The surface that this nanobody covers on its target, a substrate-binding domain-containing protein from Actinomycetes, mixes nonpolar and charged ground. Strands present alanine, valine and leucine side chains along with a lysine, and nearby loops add proline, isoleucine, aspartate, arginine and glutamate. Everything reported here, structures and outcomes alike, is computed: the complexes are predicted, and the variants are ranked by how their modelled interfaces score. Whether any of them really binds is unknown.

Target sequence: MSGERAMRRLLERRPDVDAVLAASDQMAVGALGALRRAGRRVPDDVAVVGFDDAPVARQVRPRLTTVRQPAEDLGARLARELRACTGGRPNTERGVVLRTKLIIRESG

Starting nanobody sequence: QVQLVESGGGLVQPGGRLRLSCAASGFTSSGYSAQWYRQSPGTERELVAAIARPGGLTDYGDSVKGRFTISRDNAKTTVYLEMNSLKPEDTATYYCSAYHGDRQYWGRGTQVTVSS

Co-folded model of the target and the binder:
């Protein structure tokens, strides 16, 4: 996985790294593999945080700390967010409010 | 050997402030991810705030957002909850929690009572 290669290169460049934010949970899983092969413990030596809260975040060990985002992709969200704020935003309710949630697990 | 100890609770008037501390021992790194929960008698434990290890990534429960701040002093292995604009509904036992290995650890809790 590209996460494994990226982590390996990061360890070569910065052997003192103690926390990694991965662009996705899949990349975070690759980073876990690279850290394990390098003898680094997660989270004790290096914390790892993913993104998406995909099912894999609960299936790996340690389970991933990650960020949950609504099912809407970022590009479509930005375009619709402007329209929702202008034309579709209710008075007090909550229409679509795009929020991330931090989900703490064992990895970081 | 992992231990979490909360302190800083007490009795405070509405609108008041408190700072809770969670001191950790038995961790092997300079920082750890942590969560604050609270629970009133007869209710389920409610997540109040969370802090991940990298970059100070934080999150809050909707009822406390804007009033509470979680922070961490990695040099002292201590996590804080700064509580402002306290309301009677914030009355609860507050628990610190953190993961170590494959286990979630909990402190014994500290009582916060907001009453006039």
């Amino acid at each position: 996985m590209s996460g494994e290669r990226a982590m390996r290169r990061l360890l070569e460049r910065r052997p003192d790294v103690d926390a990694v934010l991965a662009a996705s949970d899949q990349m975070a899983v690759g980073a876990l593999g690279a850290l394990r092969r390098a003898g680094r413990r997660v989270p004790d030596d290096v914390a790892v945080v993913g993104f998406d809260d995909a099912p894999v975040a609960r299936q790996v060990r340690p389970r991933l700390t990650t960020v949950r985002q609504p099912a809407e992709d970022l590009g479509a969200r930005l375009a619709r967010e402007l329209r929702a704020c202008t034309g579709g935003r209710p008075n007090t309710e909550r229409g679509v409010v795009l929020r991330t949630k931090l989900i703490i697990r064992e990895s970081g | 050997q992992v231990q979490l100890v909360e302190s800083g609770g007490g009795l405070v008037q509405p609108g008041g402030r408190l700072r809770l501390s969670c001191a950790a021992s038995g961790f092997t790194s300079s920082g750890y991810s942590a969560q604050w929960y609270r629970q009133s008698p007869g209710t389920e434990r409610e997540l109040v705030a969370a802090i991940a290890r990298p970059g100070g990534l934080t999150d809050y429960g909707d009822s406390v957002k804007g009033r509470f701040t979680i922070s961490r002093d990695n040099a002292k292995t201590t996590v804080y909850l700064e509580m402002n604009s306290l309301k009677p509904e914030d009355t609860a036992t507050y628990y610190c929690s953190a993961y170590h290995g494959d286990r979630q650890y909990w402190g014994r809790g500290t009582q916060v009572t907001v009453s006039s």

Residues are numbered sequentially along each chain shown. Each variant is built from the working design, the best-ranked version so far, and its substitutions are kept only if it ranks better.

What happens when D59Y + Y99N puts an aromatic ring in place of a charge in CDR2, and a small amide in place of a ring in CDR3?

Result: the modelled interface deteriorates sharply, and the working design stays as it is. There, D59 forms a salt bridge with the target's K101 and its side chain hydrogen-bonds to the backbone of L102, while Y99 rests against I104, R105 and E106. The variant's pose is too uncertain to show what replaces these contacts. Tyrosine cannot supply aspartate's negative charge near K101, which may contribute, but the two substitutions cannot be separated.

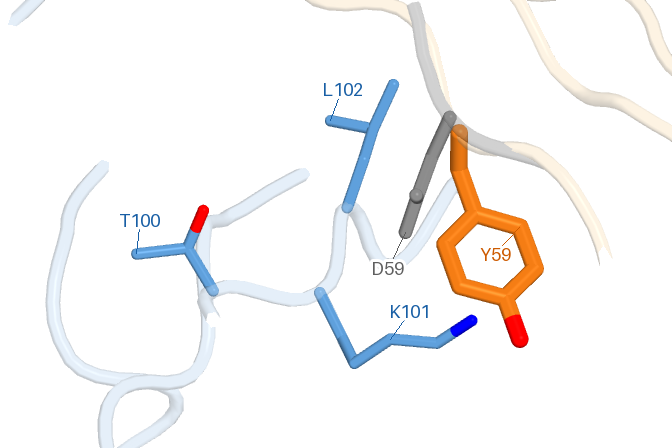
D59Y laid onto the earlier pose, near the target's T100, K101 and L102; old side chain gray, new one orange, target residues blue. Here and below, any dashes link polar atoms that lie close in one sampled model; the text goes by what most predictions agree on, which may be fewer bonds.

Can D59E, which keeps the negative charge in CDR2 but lengthens the side chain, do the same job?

Result: the variant ranks worse, though not drastically so, and is set aside. D59 pairs with the target's K101 and bonds to the backbone of L102; E59 has no dependable placement in the model. Because the charge is preserved, the added length is the likelier problem.

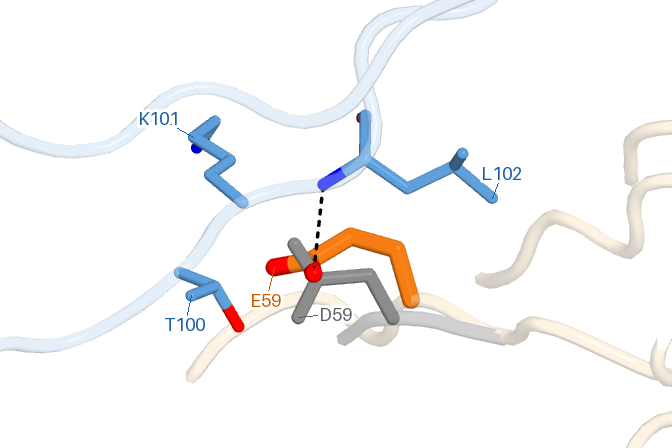
D59E beside the target's T100, K101 and L102.

Does T28N, one small polar side chain for another in CDR1, make a difference?

Result: predicted binding is essentially unchanged, so T28 stays. T28 only grazes the target's D44, and N28 finds no lasting contact. Elsewhere, the salt bridge between the binder's D59 and the target's K101 vanishes from the model, yet the ranking holds. A side chain with so little contact probably has little to lose.

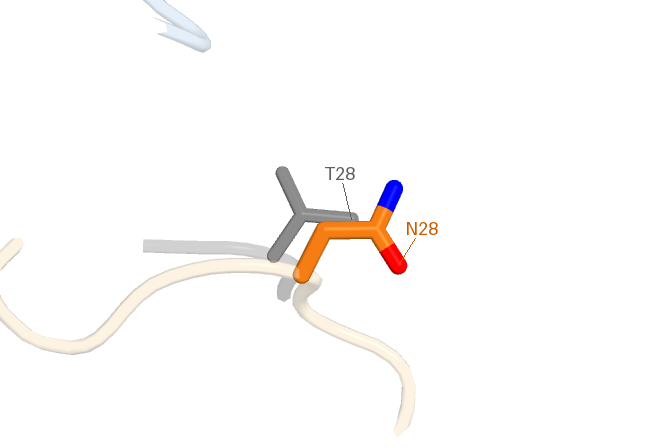
T28N, with the old binder laid onto the new pose; no target residue is close enough to be drawn.

How does the interface respond to A50I, which puts a much bulkier nonpolar side chain in CDR2?

Result: predicted binding is strongly reduced, and A50 remains. This alanine sits against the target's I104. No trustworthy pose shows where I50 would go, so the contacts leave the loss unexplained; isoleucine may simply be too large for the space.

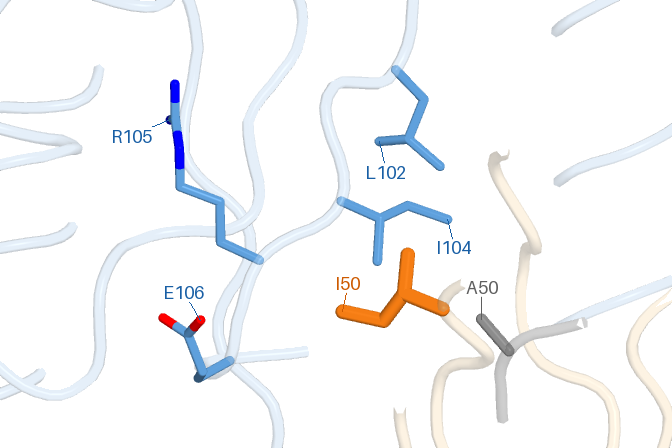
A50I near the target's L102, I104, R105 and E106.

What if three positions change at once, with S33N in CDR1 and P54G + L57R in CDR2?

Result: the modelled interaction gets much weaker, and none of the three is kept. S33 touches the target's I104, P54 meets A19, L21 and V49, and L57 lies against L102. The replacements have no reliable pose. L57R brings a positive charge to a spot where a nonpolar side chain met a leucine, a plausible cost, but the set does not reveal which substitution matters most.

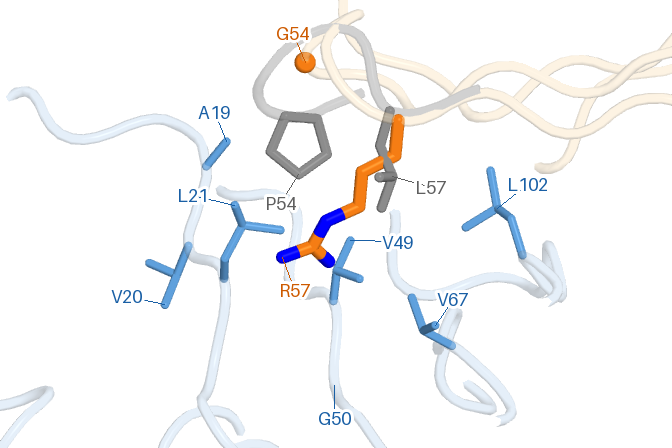
L57R and P54G laid onto the earlier pose, with the target's A19, V20, L21, V49, G50, V67 and L102.

Could a larger ring serve in CDR3, as in I51M + Y99W, where a CDR2 residue changes too?

Result: this variant ranks far worse, leaving the working design untouched. I51 has only slight contact with the target's L102 and I104, whereas Y99 rests firmly against I104, R105 and E106. Neither new side chain is confidently placed. Tryptophan is still aromatic, so a missing ring cannot be the explanation here, and the model does not say which substitution does the damage.

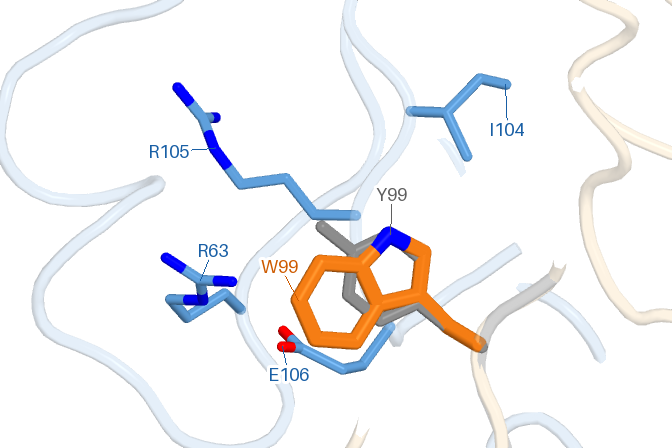
Y99W laid onto the earlier pose, near the target's R63, I104, R105 and E106.

What does Y99G do on its own, stripping the side chain from this CDR3 position?

Result: the modelled interface deteriorates severely, and Y99 is retained. With a single substitution, the loss can be assigned to position 99. Tyrosine covers the target's I104, R105 and E106; the variant's pose is unreliable, but glycine has no side chain with which to replace those contacts, and that is the probable reason.

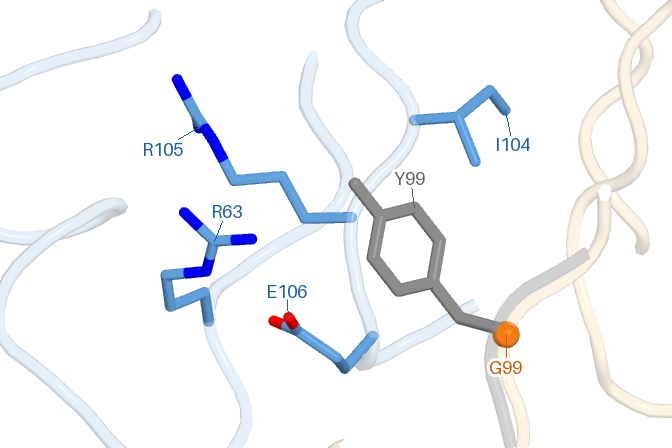
Y99G laid onto the earlier pose, with the target's R63, I104, R105 and E106.

And R53T + L57R + G101L, two substitutions in CDR2 and one in CDR3?

Result: predicted binding is greatly reduced, and all three are dropped. R53's side chain bonds to the backbone of the target's D18 and P43 and lies against A47, while its own backbone pairs with that of G108. L57 touches L102, and G101 just brushes E106. No new contact can be read with confidence. Threonine is shorter than arginine and uncharged, so it may fail to reach the same partners, though the blame remains shared.

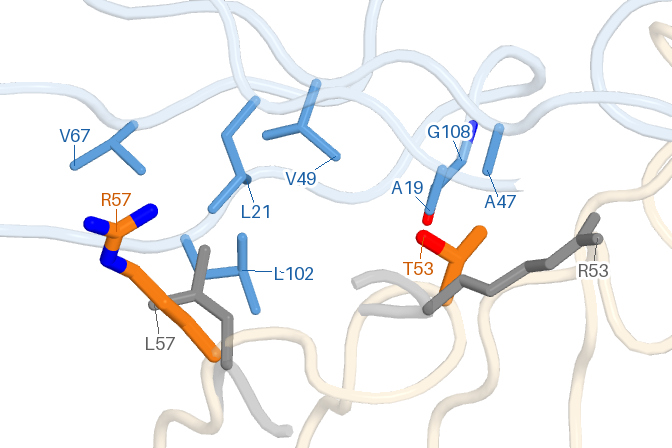
R53T and L57R laid onto the earlier pose, with the target's A19, L21, A47, V49, V67, L102 and G108.

What does S29Y bring, with a large aromatic side chain replacing a small one in CDR1?

Result: the modelled interface improves, and S29Y joins the working design. S29 barely met the target's D44; Y29 lies against both P43 and D44. T28 gains a hydrogen bond to D44, R53 a contact with G108 and L57 one with V49, while R53's bond to the backbone of D18 and P54's contact with A19 disappear. Tyrosine's greater size probably lets it cover loop surface that serine could not.

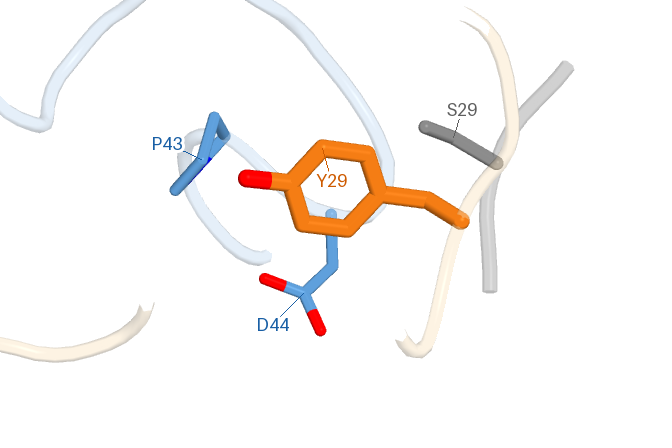
S29Y beside the target's P43 and D44.

Would A50V + P54A, which enlarges one CDR2 side chain and trims another, help?

Result: the variant ranks worse, and neither substitution is kept. V50 touches the target's L102 as well as I104. A54 gives up P54's contacts with L21 and V49 but gains a backbone-to-backbone bond with G108. R53 now bonds to the backbone of D44, Y60 bonds to K101 through its own backbone, and D62 forms a salt bridge with K101. Against this, S33 loses I104, A52 loses L102 and L57 loses V49. The lost nonpolar contacts may outweigh the polar gains.

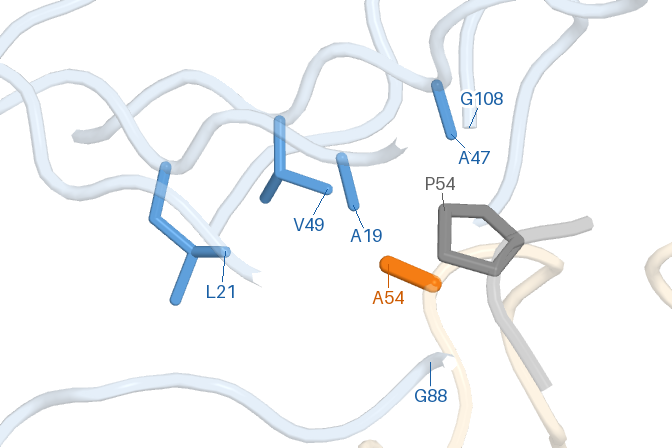
P54A near the target's A19, L21, A47, V49, G88 and G108.

How does P54A fare when paired instead with I51V, also in CDR2?

Result: the modelled interaction becomes much weaker, so I51 and P54 stay. I51 makes only light contact with the target's L102 and I104, while P54 lies against L21 and V49. With no dependable pose for the variant, the contacts do not explain the size of the drop or divide it between the two positions.

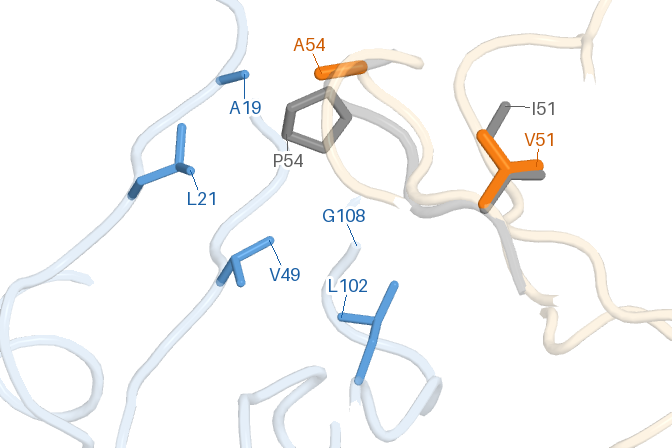
P54A and I51V laid onto the earlier pose, with the target's A19, L21, V49, L102 and G108.

What does A50V do alone?

Result: predicted binding is reduced, and A50 is kept. V50 holds the target's I104 and adds L102, but S33 loses its contact with I104 and A52 its contact with L102. The bulkier side chain seems to gain ground at its neighbours' expense. In this background, A50V is enough to lower the ranking without any help from P54A.

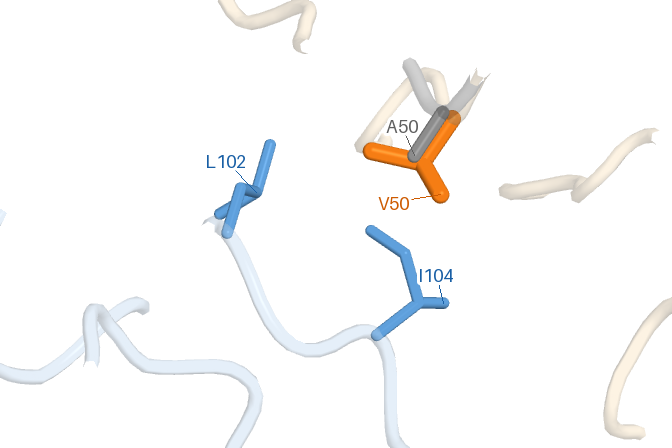
A50V beside the target's L102 and I104.

What follows from Y32H + P54A + G55F, one substitution in CDR1 and two in CDR2?

Result: the variant ranks better, and all three substitutions are carried forward alongside S29Y. Position 32 has no steady contact before or after. A54 exchanges the target's L21 and V49 for a backbone-to-backbone bond with G108. F55, where glycine touched nothing steadily, reaches A19, V20, L21, A84 and C85. The pose shifts; R53 bonds to the backbone of D44, and S33 leaves I104. Phenylalanine's large nonpolar ring plausibly suits this patch, but its share is not isolated.

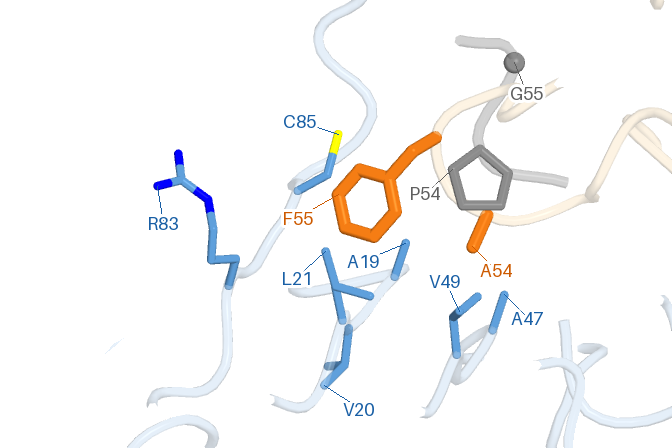
P54A and G55F, with the old binder laid onto the new pose, near the target's A19, V20, L21, A47, V49, R83 and C85.

Is there room in CDR2 for A52L?

Result: the modelled interface deteriorates markedly, and A52 stays. Alanine skims the target's T65, L102, I104 and G108; L52 presses on V49, T65 and L102. F55 also gains R83, and L57 gains V96. Yet T28 loses its hydrogen bond to D44, and Y29 and R53 both leave P43. Leucine's bulk probably disturbs contacts elsewhere, so more contact at one position does not mean a better interface.

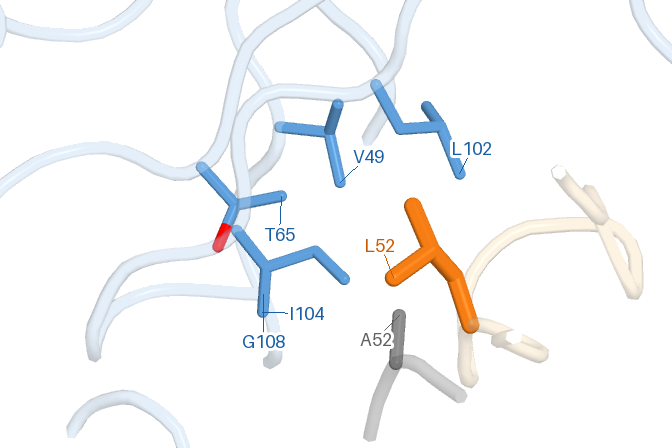
A52L near the target's V49, T65, L102, I104 and G108.

Can S33W + Y99E work, with a big ring in CDR1 and an acid in CDR3?

Result: predicted binding falls steeply, and both are rejected. W33 covers the target's I104 and E106 and bonds to the backbone of R105, while E99 forms a salt bridge with R63 and touches R105 but abandons I104 and E106. As the pose shifts, Y29 bonds to E106, A52 meets I104 and F55 meets V49; T28's bond to D44 is lost, as are R53's bond to the backbone of D44 and its contact with A47. Placing a negative charge in a region that includes E106 may be costly, though S33W could share the blame.

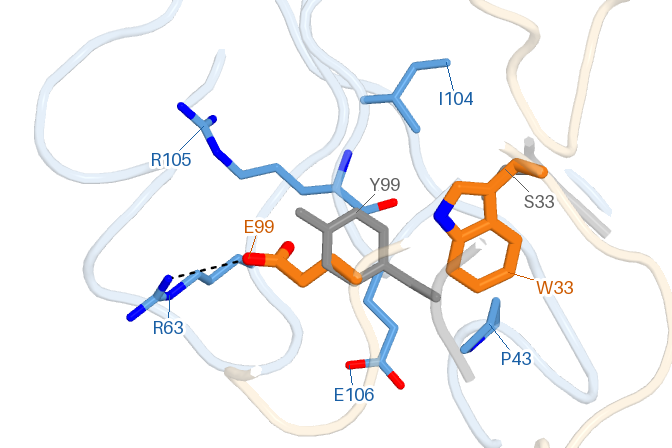
Y99E and S33W near the target's P43, R63, I104, R105 and E106.

What if R53I + Y99S removes the arginine from CDR2 and the ring from CDR3 together?

Result: the variant ranks far worse, and the working design is unchanged. R53 bonds to the backbone of the target's P43 and D44, lies against P43, A47 and G108, and pairs backbone to backbone with G108. Neither I53 nor S99 keeps a steady contact. The pose shifts, S33 regains I104 and H100 touches P43 and D44, but T28's bond to D44 and Y29's contacts with P43 and D44 are gone. Isoleucine's side chain cannot hydrogen-bond as arginine's does, a likely part of the loss.

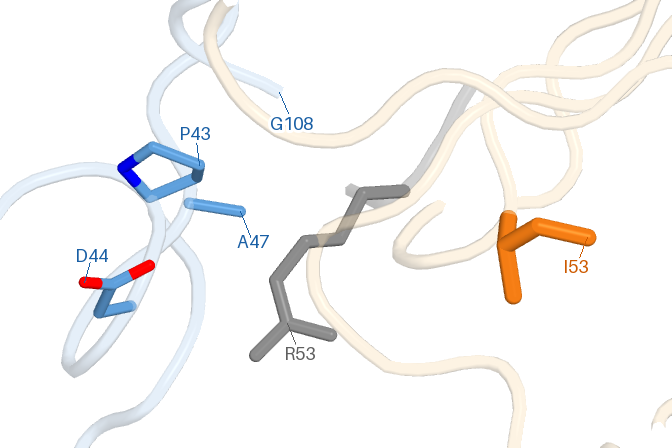
R53I near the target's P43, D44, A47 and G108.

How about L57V + D59S, two smaller side chains in CDR2?

Result: the modelled interaction gets weaker, and neither is kept. V57 settles on the target's L98 and L102, where L57 only grazed V49 and L102. S59 keeps both the bond to the backbone of L102 and the contact with that residue. S33 gains I104, and Y60 gains V97. These contacts do not account for the decline; serine's lack of negative charge near K101 is one possibility.

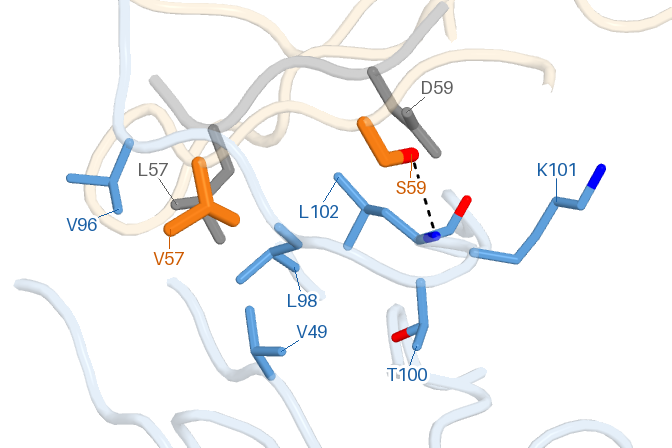
D59S and L57V near the target's V49, V96, L98, T100, K101 and L102.

What becomes of A50V when it is joined by L57M, also in CDR2?

Result: the modelled interface improves, and both substitutions enter the working design. V50 again touches the target's L102 and I104, and M57 rests on L102 more firmly than L57 did. The pose shifts, and F55 leaves V20. S33's contact with I104, lost when A50V was tried alone, was already absent here, which may be why valine costs less. Whether L57M or the changed background matters more is unresolved.

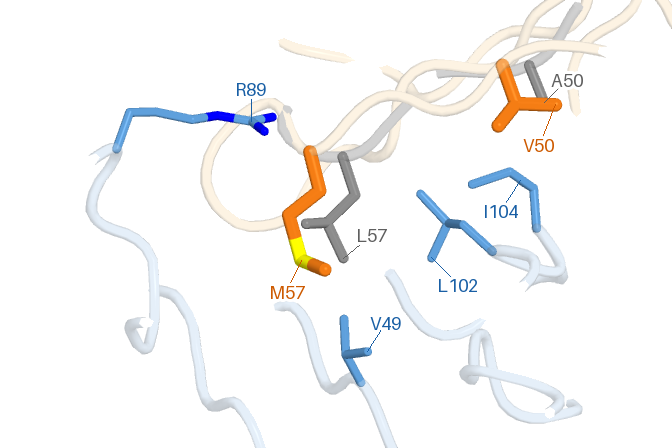
L57M and A50V near the target's V49, R89, L102 and I104.

The best design overall is this last one, carrying S29Y + Y32H + A50V + P54A + G55F + L57M, and its predicted binding is far better than that of the start.

Final nanobody sequence: QVQLVESGGGLVQPGGRLRLSCAASGFTYSGHSAQWYRQSPGTERELVAVIARAFGMTDYGDSVKGRFTISRDNAKTTVYLEMNSLKPEDTATYYCSAYHGDRQYWGRGTQVTVSS

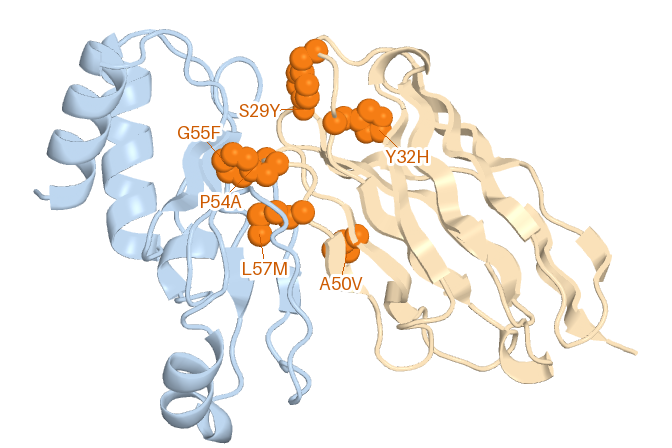
The whole final complex, target pale blue and binder pale orange, with the side chains that differ from the start as orange spheres.

The predictions favor a binder that keeps Y99 against the target's I104, R105 and E106. Every replacement there ranks far worse, and glycine does so alone. Position 53 appears to want arginine, whose side chain bonds to the backbone of P43 and D44, although it was replaced only in combinations. At 59, aspartate is favored: glutamate alone ranks worse, so charge is not sufficient, while tyrosine and serine were tested only with partners.

Position 29 gains from a tyrosine over P43 and D44, the clearest single improvement. Position 55 seems to welcome a large nonpolar ring near A19, and position 57 an uncharged, flexible side chain such as methionine on L102; both arrived with other substitutions. Arginine at 57 appears only in variants that rank far worse.

Bulk needs care in the middle of CDR2. Leucine at 52 and isoleucine at 50 each rank far worse alone, while valine at 50 is favored only in the later background. Alanine at 54 likewise depends on its companions. What to avoid, then, is losing the ring at 99, crowding 50 or 52, and judging a substitution by its new contacts without checking what its neighbours lose.